The target is an antibiotic biosynthesis monooxygenase from Comamonadaceae: MSLESTIKKLALITGKPHGGQALREALQTLETKTRNEPGCQAFTFFQALSNPDAFALVETFSNQAALDLHMREPHTQAFFALQLVADVQVVGIVG

The starting antibody Fv, numbered sequentially along each chain: VH: EVQLVESGGGLVQPGGSLRLSCAASGFTFSDYEMSWVRQAPGKGPEWVANIYDDGSEIHYVDSVKGRFTISRDNAKNSLYLQMNSLRAEDTAVYYCARLGYMFSEDHYWGQGTLVTVSS VL: DIQMTQSPSSLSASVGDRVTVTCRASEFIFLGLNWYQQKPGKAPKVLIYAAKNLKSGVPSRFSGSGSGTDFTLTISSLQPEDFATYYCQQSFGYTFTFGQGTKLEIK

Here is the predicted structure of the unmutated complex.
Amino acid sequence: MSLESTIKKLALITGKPHGGQALREALQTLETKTRNEPGCQAFTFFQALSNPDAFALVETFSNQAALDLHMREPHTQAFFALQLVADVQVVGIVG
Amino acid sequence: EVQLVESGGGLVQPGGSLRLSCAASGFTFSDYEMSWVRQAPGKGPEWVANIYDDGSEIHYVDSVKGRFTISRDNAKNSLYLQMNSLRAEDTAVYYCARLGYMFSEDHYWGQGTLVTVSS
Amino acid sequence: DIQMTQSPSSLSASVGDRVTVTCRASEFIFLGLNWYQQKPGKAPKVLIYAAKNLKSGVPSRFSGSGSGTDFTLTISSLQPEDFATYYCQQSFGYTFTFGQGTKLEIK
Repeated sequence: MSLESTIKKLALITGKPHGGQALREALQTLETKTRNEPGCQAFTFFQALSNPDAFALVETFSNQAALDLHMREPHTQAFFALQLVADVQVVGIVG
Repeated sequence: EVQLVESGGGLVQPGGSLRLSCAASGFTFSDYEMSWVRQAPGKGPEWVANIYDDGSEIHYVDSVKGRFTISRDNAKNSLYLQMNSLRAEDTAVYYCARLGYMFSEDHYWGQGTLVTVSS
Repeated sequence: DIQMTQSPSSLSASVGDRVTVTCRASEFIFLGLNWYQQKPGKAPKVLIYAAKNLKSGVPSRFSGSGSGTDFTLTISSLQPEDFATYYCQQSFGYTFTFGQGTKLEIK
């Protein structure tokens, strides 16, 4: 039995100027709906203290297929379609 | 290490059939969607087909629909491409690939197997 | 299918030059774009994933930018090993379509 199938990611998300409040609300909706996905084990946004337009996402999915399905979910696609994000940086997590 | 090893390529006449196989190792095969990508001589890669981890969704490039069938056997860590009604324009090196979706960093390609469709 | 159009189809450049290659998607793909390098006789190798993230082990002279439909690959100071063909590939849709390529040749 291998635990390496679990996918843990950190994403750094920067909102577009003047879109920070809309981004925060959209991220709350995405967080809530994503946590209902059977393959989602953790999905939490954090807001930077010194830059309210900057967020981190810590996420855990049961395997790669679960993460891929999450990216294709209607709620995730609806979030992308809002075009509120200026930048996303994916950073690997150990542990 | 991740390895993808294709086999089954060769010379075949137009209208003929060929079955490609890909043996996967070094990762949990059943956790990943898989693709076939081909590259004709002097041309860029062309994605051919994709199959989800459990086989529940399958997608093809339009030019091969109805002629090619992608399948997988998760118990054998194997990916397949059944190619029927072959045409000269299907001549290419065929790669087994694990292509990353969206933000995935990891992309793995096999060494490729040559399919030549010629009289 | 989402079509990917690269420009230019080829270019000649000298070692040390700054070069750019563009890629346009026929529809919105957010950041779901990868850049590949391919040398003769080899499978394509990913350089940049998710539009701008450098794959581990890829030199920092490579960078990517863009989102939505318009994307750019930049090599800031061309090295002899960078003469190759470059492809964009979308990873947003249900399919994984490639651009037609940009051949980078030594001047």

All structures and effects here are computed predictions and may not reflect real binding.

Trial 1 combines VH Glu33Trp and VL Phe30Trp. The glutamate forms a salt bridge with target Arg72, and the phenylalanine rests against target Phe80, Val85 and Val88. Would this raise or lower binding relative to the start?

Prediction: Lower it sharply, most likely, so the start remains the current lead. No reliable binding geometry emerges. A lost charge pair, crowding by the larger rings, or both could be responsible.

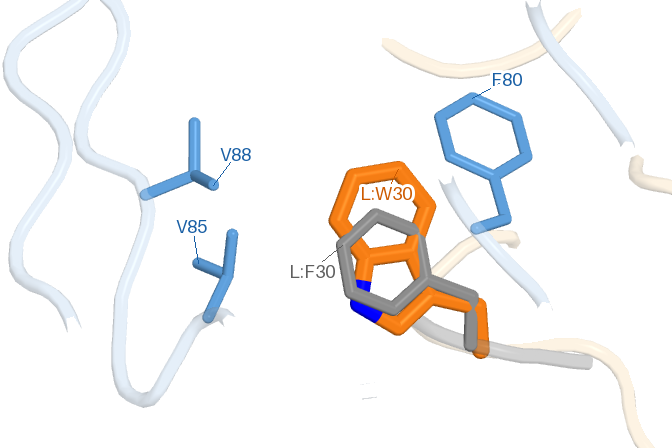
VL Phe30Trp beside target Phe80, Val85 and Val88, with the old side chain gray, the new one orange and the target's residues blue. Throughout, dashed lines are the polar contacts of just the one model drawn; some don't hold up in repeat predictions, and the text doesn't count them.

Trial 2 makes VH Asp53Asn, removing a charge that lies against target Ala65. Is this a downgrade from the current lead?

Prediction: No, essentially a lateral move, and it is not kept. The similarly shaped asparagine still meets target Ala65, which may explain the tolerance. VL Tyr94 adds a backbone hydrogen bond to target Arg72.

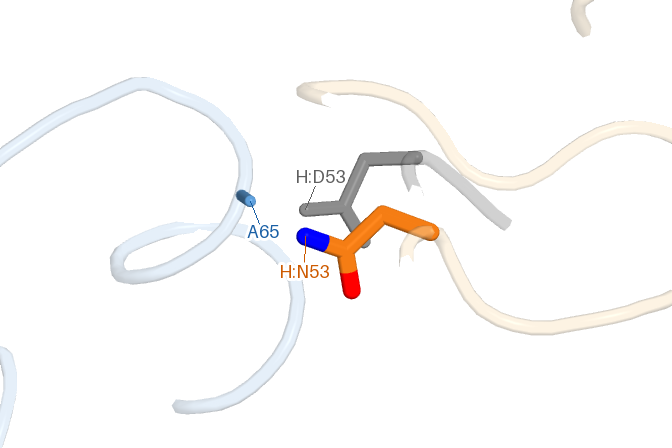
VH Asp53Asn beside target Ala65.

Trial 3 pairs VH Tyr32Gln with VL Phe28Ala. The tyrosine contacts target Gln64, and the phenylalanine target Phe80 and Gln83. How would you describe the impact on binding?

Prediction: Strongly negative, most likely, and neither is kept. Glutamine preserves its contact, but alanine only grazes target Gln83, and VH Asp31 loses its hydrogen bond to target Asn63. New hydrogen bonds from VL Asn53 to the target backbone apparently cannot offset the lost aromatic surface.

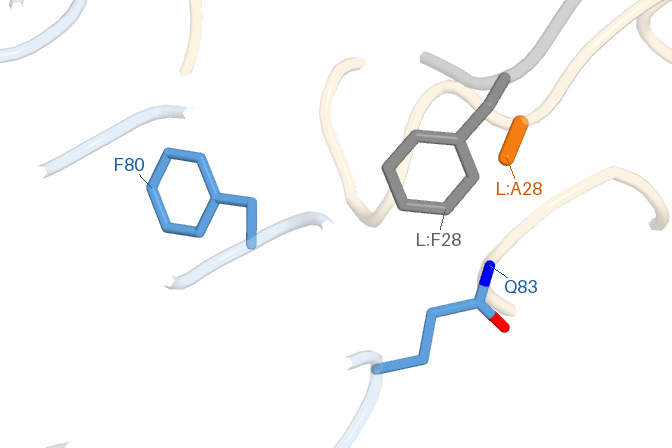
VL Phe28Ala beside target Phe80 and Gln83.

Trial 4, VH Glu33Arg, reverses a charge that pairs with target Arg72 but sits near the like-charged target Asp68. Should binding rise or fall?

Prediction: It most likely falls steeply, so glutamate stays. The arginine pairs with target Asp68, while target Arg72 gains a salt bridge to VH Glu57 and loses packing against VH Tyr52. The original charge pair seems more valuable than these replacements.

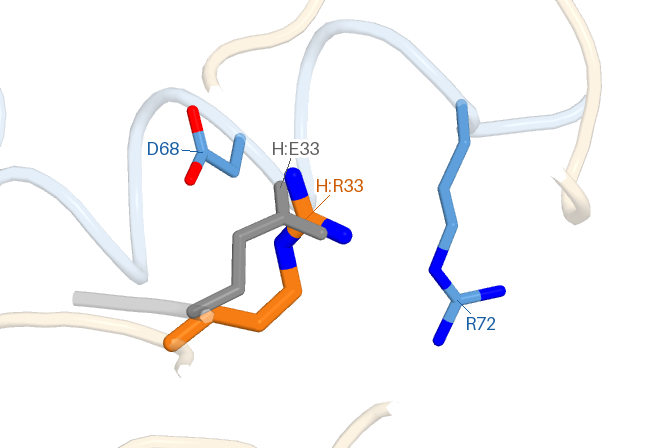
VH Glu33Arg with target Asp68 and Arg72.

Trial 5, VL Tyr94Phe, removes the hydroxyl from a CDR-L3 ring lying against target Arg72. Should this count as a downgrade?

Prediction: No, an upgrade, and it becomes the current lead. Phenylalanine touches the same arginine, so the contacts do not explain the gain.

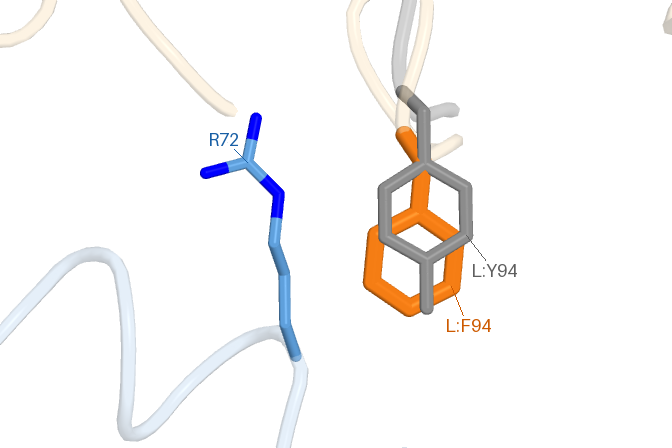
VL Tyr94Phe beside target Arg72.

Trial 6 repeats VH Asp53Asn, next to target Ala65, now with VL Phe94 present. What is its impact?

Prediction: Negative, most likely, so aspartate stays. The asparagine leaves target Ala65 and only brushes target Leu69, while VH Asp31 loses its packing with target Asn63 and its backbone hydrogen bond to target Ala65. A previously tolerated substitution appears to unsettle the neighboring loop here.

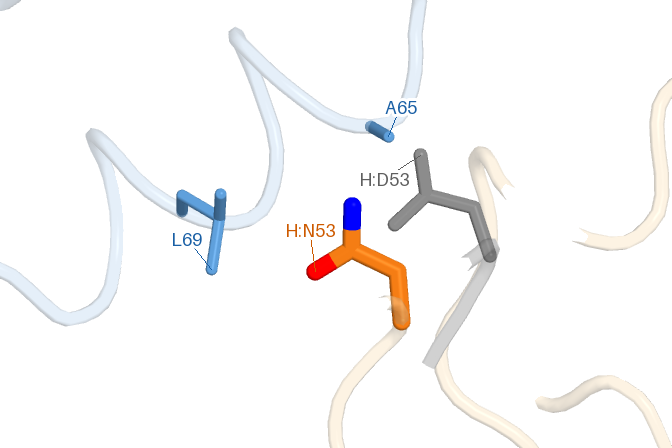
VH Asp53Asn with target Ala65 and Leu69.

Trial 7 makes VH His107Ser at a CDR-H3 position with no persistent target contact. Would this raise or lower binding?

Prediction: Lower it, most likely, leaving the current lead unchanged. Serine makes no lasting contact either, and VL Asn53 loses a hydrogen bond to target Gln89. The effect is presumably indirect.

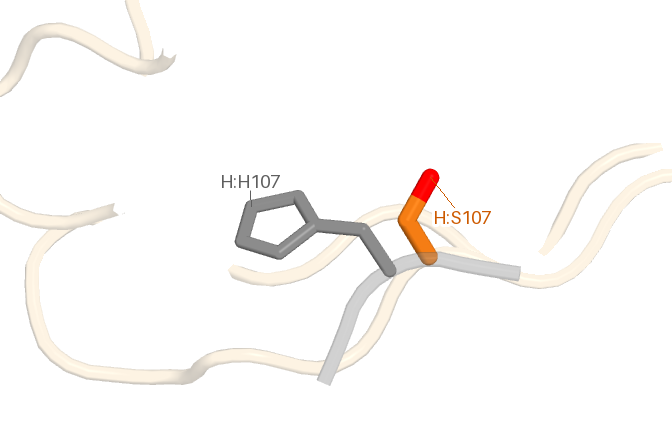
VH His107Ser, with no target residue near enough to show.

Trial 8 joins VH Phe103Tyr and VL Phe92His. The VH ring nestles against target Met71, Val88 and Val90, and the VL ring against target Phe80. Is the variant a downgrade?

Prediction: Yes, a large one, and it is dropped. The antibody's placement becomes uncertain. Both substitutions bring polar groups to hydrophobic surfaces, a plausible cost, but their effects cannot be separated.

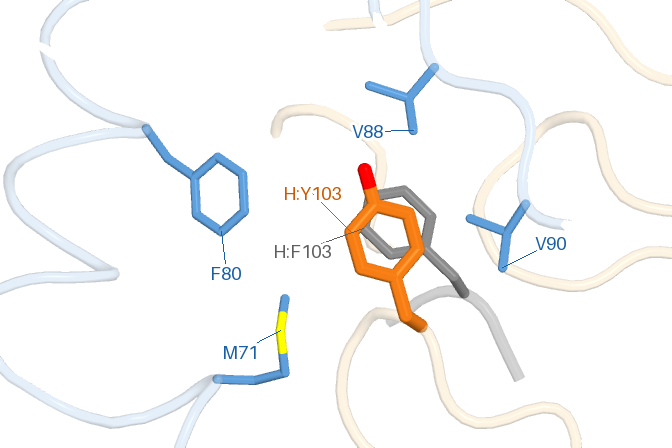
VH Phe103Tyr among target Met71, Phe80, Val88 and Val90.

Trial 9 combines VL Phe30Ile and VL Asn53His. The ring covers target Phe80, Val85 and Val88, while the asparagine hydrogen-bonds to target Gln89. How is binding affected?

Prediction: Very negatively, most likely, and neither is retained. No dependable complex is found. Branched isoleucine may fit poorly where a flat ring lay, though histidine could also contribute.

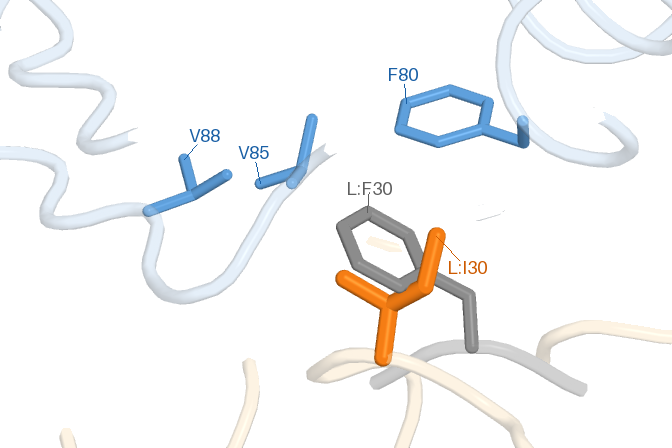
VL Phe30Ile beside target Phe80, Val85 and Val88.

Trial 10, VL Leu31Asn, replaces a CDR-L1 leucine touching target Val88. Would you expect stronger or weaker binding?

Prediction: Much weaker, most likely, so leucine stays. The binding arrangement is no longer well defined. Asparagine is similar in size but polar, suggesting that this spot prefers a hydrophobic side chain.

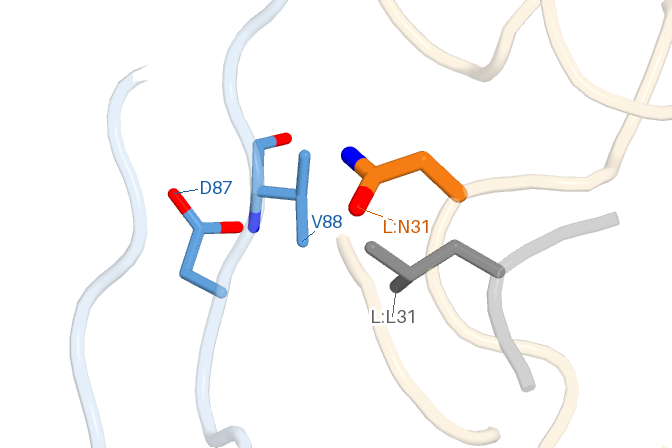
VL Leu31Asn near target Asp87 and Val88.

Trial 11 makes VH Asp31Arg and VH Phe103Ile. The aspartate hydrogen-bonds to target Asn63 and, backbone to backbone, target Ala65. The ring contacts target Met71, Val88 and Val90. Is this a step down?

Prediction: Yes, a steep one, and both are discarded. The antibody finds no convincing placement. A long cation could disrupt the polar contacts, and isoleucine could underfill the ring's space.

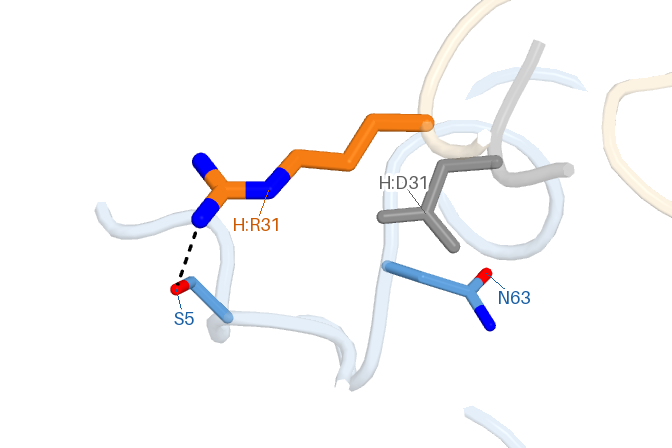
VH Asp31Arg near target Ser5 and Asn63.

Trial 12 makes only VH Phe103Asp, replacing that same CDR-H3 ring against target Met71, Val88 and Val90. How would you describe its impact?

Prediction: Severely negative, most likely, so phenylalanine remains. The modelled complex is too uncertain to show new contacts. A short carboxylate probably sacrifices packing and is costly to bury among nonpolar side chains.

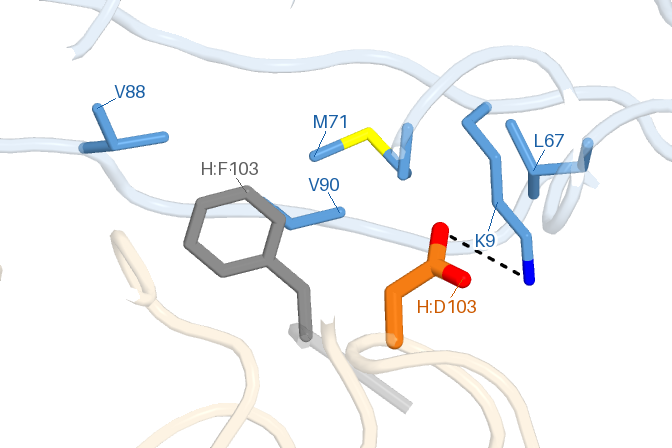
VH Phe103Asp among target Lys9, Leu67, Met71, Val88 and Val90.

Trial 13 makes only VL Phe30Met, changing the CDR-L1 ring over target Phe80, Val85 and Val88. Would this raise or lower binding?

Prediction: Lower it greatly, most likely, and the ring stays. No trustworthy geometry results. Methionine is also nonpolar, so the patch seems to need phenylalanine's flat, rigid shape as well.

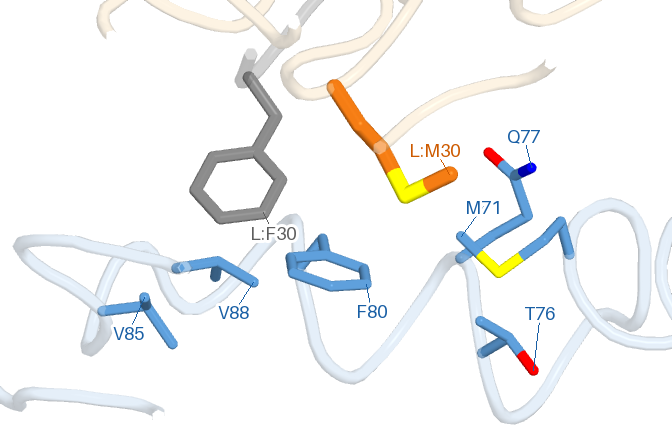
VL Phe30Met with nearby target residues including Phe80, Val85 and Val88.

Trial 14 combines VH Asn50Trp with VH His107Ser. The CDR-H2 asparagine just reaches target Arg72, and the histidine has no stable contact. Should this be considered a downgrade?

Prediction: No, an upgrade, and both join VL Phe94 in the current lead. Tryptophan lies against target Arg72, possibly making a cation–π interaction. VH Tyr52 shifts its packing from that arginine to target Ala65, and VL Leu31 leaves target Val88. The serine still makes no lasting contact and was unfavorable alone, so tryptophan probably supplies the gain.

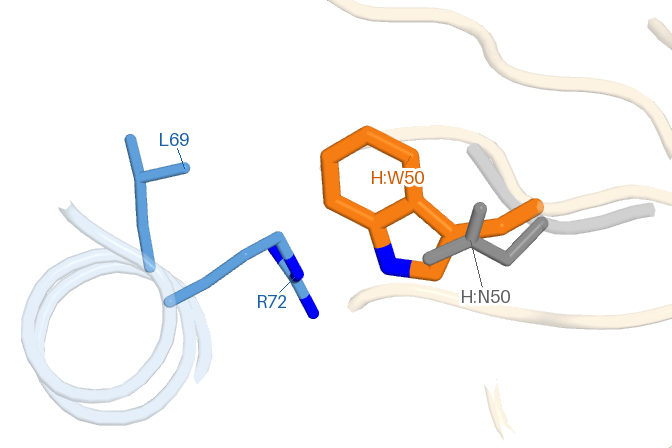
VH Asn50Trp near target Leu69 and Arg72, with the old binder overlaid on the new pose.

Trial 15, VL Phe94Arg, puts a positive charge in place of a ring touching target Arg72. What is the impact on binding?

Prediction: Positive, most likely, making this the current lead. The new arginine only skims target Arg72, which now forms a salt bridge with VH Glu57. VH Tyr52 gains a hydrogen bond to the backbone of target Ala65, and VL Phe30 reaches target Ala86. The benefit may come from these surrounding adjustments.

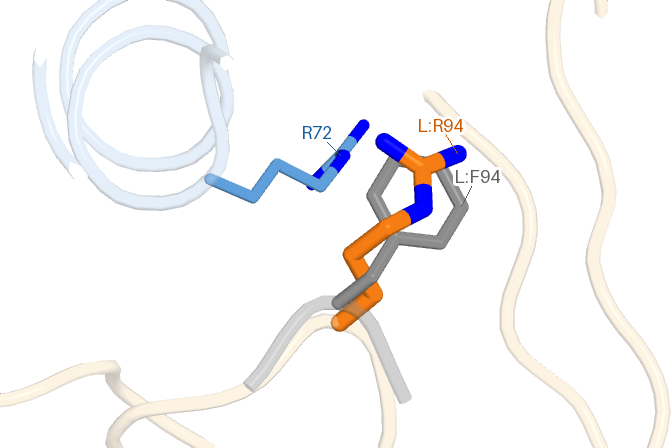
VL Phe94Arg beside target Arg72.

Trial 16 pairs VL Phe28Tyr with VL Phe92Gly. The first ring touches target Gln83. The second contacts target Gln77 and Phe80, with a backbone hydrogen bond to that glutamine. Should binding rise or fall?

Prediction: Neither; it likely stays about the same, and the current lead stands. Tyrosine contacts target Phe80 and Gln83, while glycine keeps only the backbone bond. Packing gained at one site may offset that lost at the other.

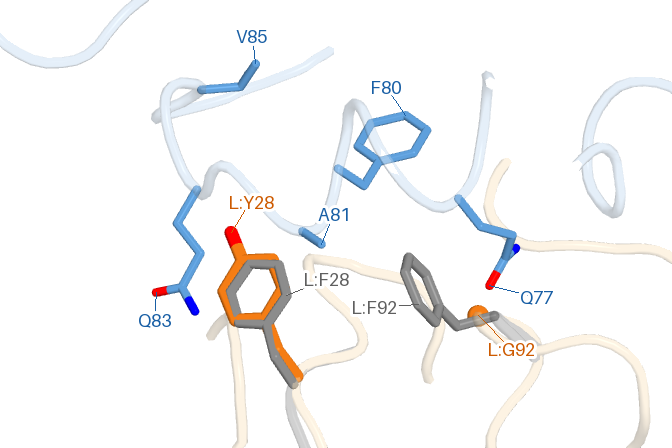
VL Phe28Tyr and VL Phe92Gly near target Gln77, Phe80 and Gln83.

Trial 17, VH Asp31Asn, alters a CDR-H1 residue that hydrogen-bonds to target Ser5, touches target Asn63 and shares a backbone hydrogen bond with target Ala65. Is it a downgrade?

Prediction: No, essentially a lateral move, and it is not adopted. Only the bond to the serine disappears, suggesting that neither it nor the negative charge is essential.

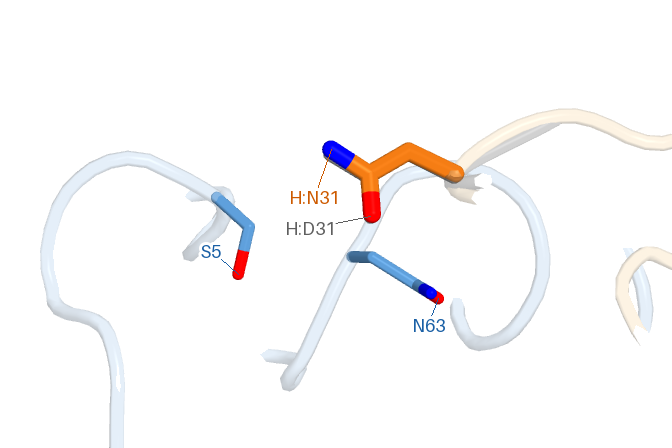
VH Asp31Asn near target Ser5 and Asn63.

Trial 18 combines VL Phe28Gln and VL Phe30Leu. The first ring meets target Gln83, and the second spans target Phe80 and Val85 through Val88. How would you describe the impact?

Prediction: Strongly negative, most likely, and neither is kept. The complex loses its well-defined arrangement. This fits the other replacements of VL Phe30, though the glutamine may share the blame.

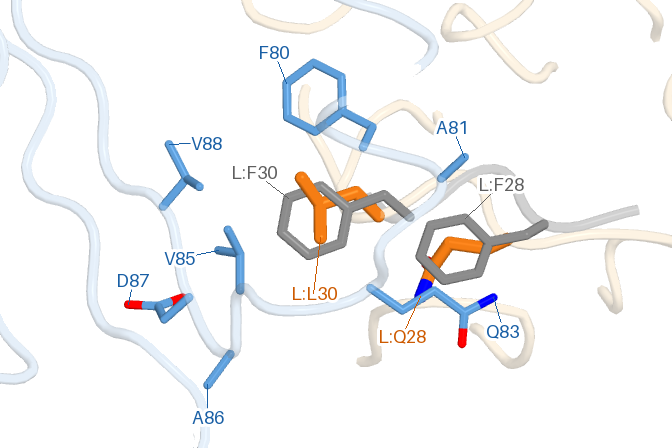
VL Phe30Leu and VL Phe28Gln near target Phe80, Gln83, Val85 and Val88.

The best design comes from trial 15, carries VH Asn50Trp, VH His107Ser and VL Tyr94Arg, and is predicted to bind far better than the start: VH: EVQLVESGGGLVQPGGSLRLSCAASGFTFSDYEMSWVRQAPGKGPEWVAWIYDDGSEIHYVDSVKGRFTISRDNAKNSLYLQMNSLRAEDTAVYYCARLGYMFSEDSYWGQGTLVTVSS VL: DIQMTQSPSSLSASVGDRVTVTCRASEFIFLGLNWYQQKPGKAPKVLIYAAKNLKSGVPSRFSGSGSGTDFTLTISSLQPEDFATYYCQQSFGRTFTFGQGTKLEIK

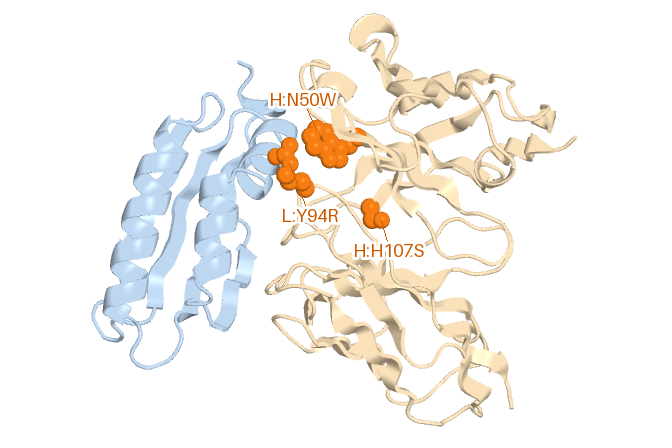
The final complex, with the target pale blue, the binder pale orange and side chains changed from the start as orange spheres.

The predictions favor phenylalanines at VH 103 and VL 30, covering the target's hydrophobic surface of Met71, Phe80, Val85, Val88 and Val90. Around target Arg72, they favor aromatic and acidic partners: VH Trp50 alongside VH Glu33 and VH Glu57. At nearby VL 94, arginine does better than phenylalanine with that tryptophan present. Small polar residues suit the edge at target Asn63 and Ala65, with aspartate or asparagine at VH 31 and preferably aspartate at VH 53. VH Tyr101 and VH Met102 add packing, and VL Lys52 pairs with target Asp87, though these, like VH Glu57, are never varied.

The clearest things to avoid, by these predictions, are aspartate at VH 103, loss of the ring at VL 30, polar asparagine at VL 31 and charge reversal at VH 33.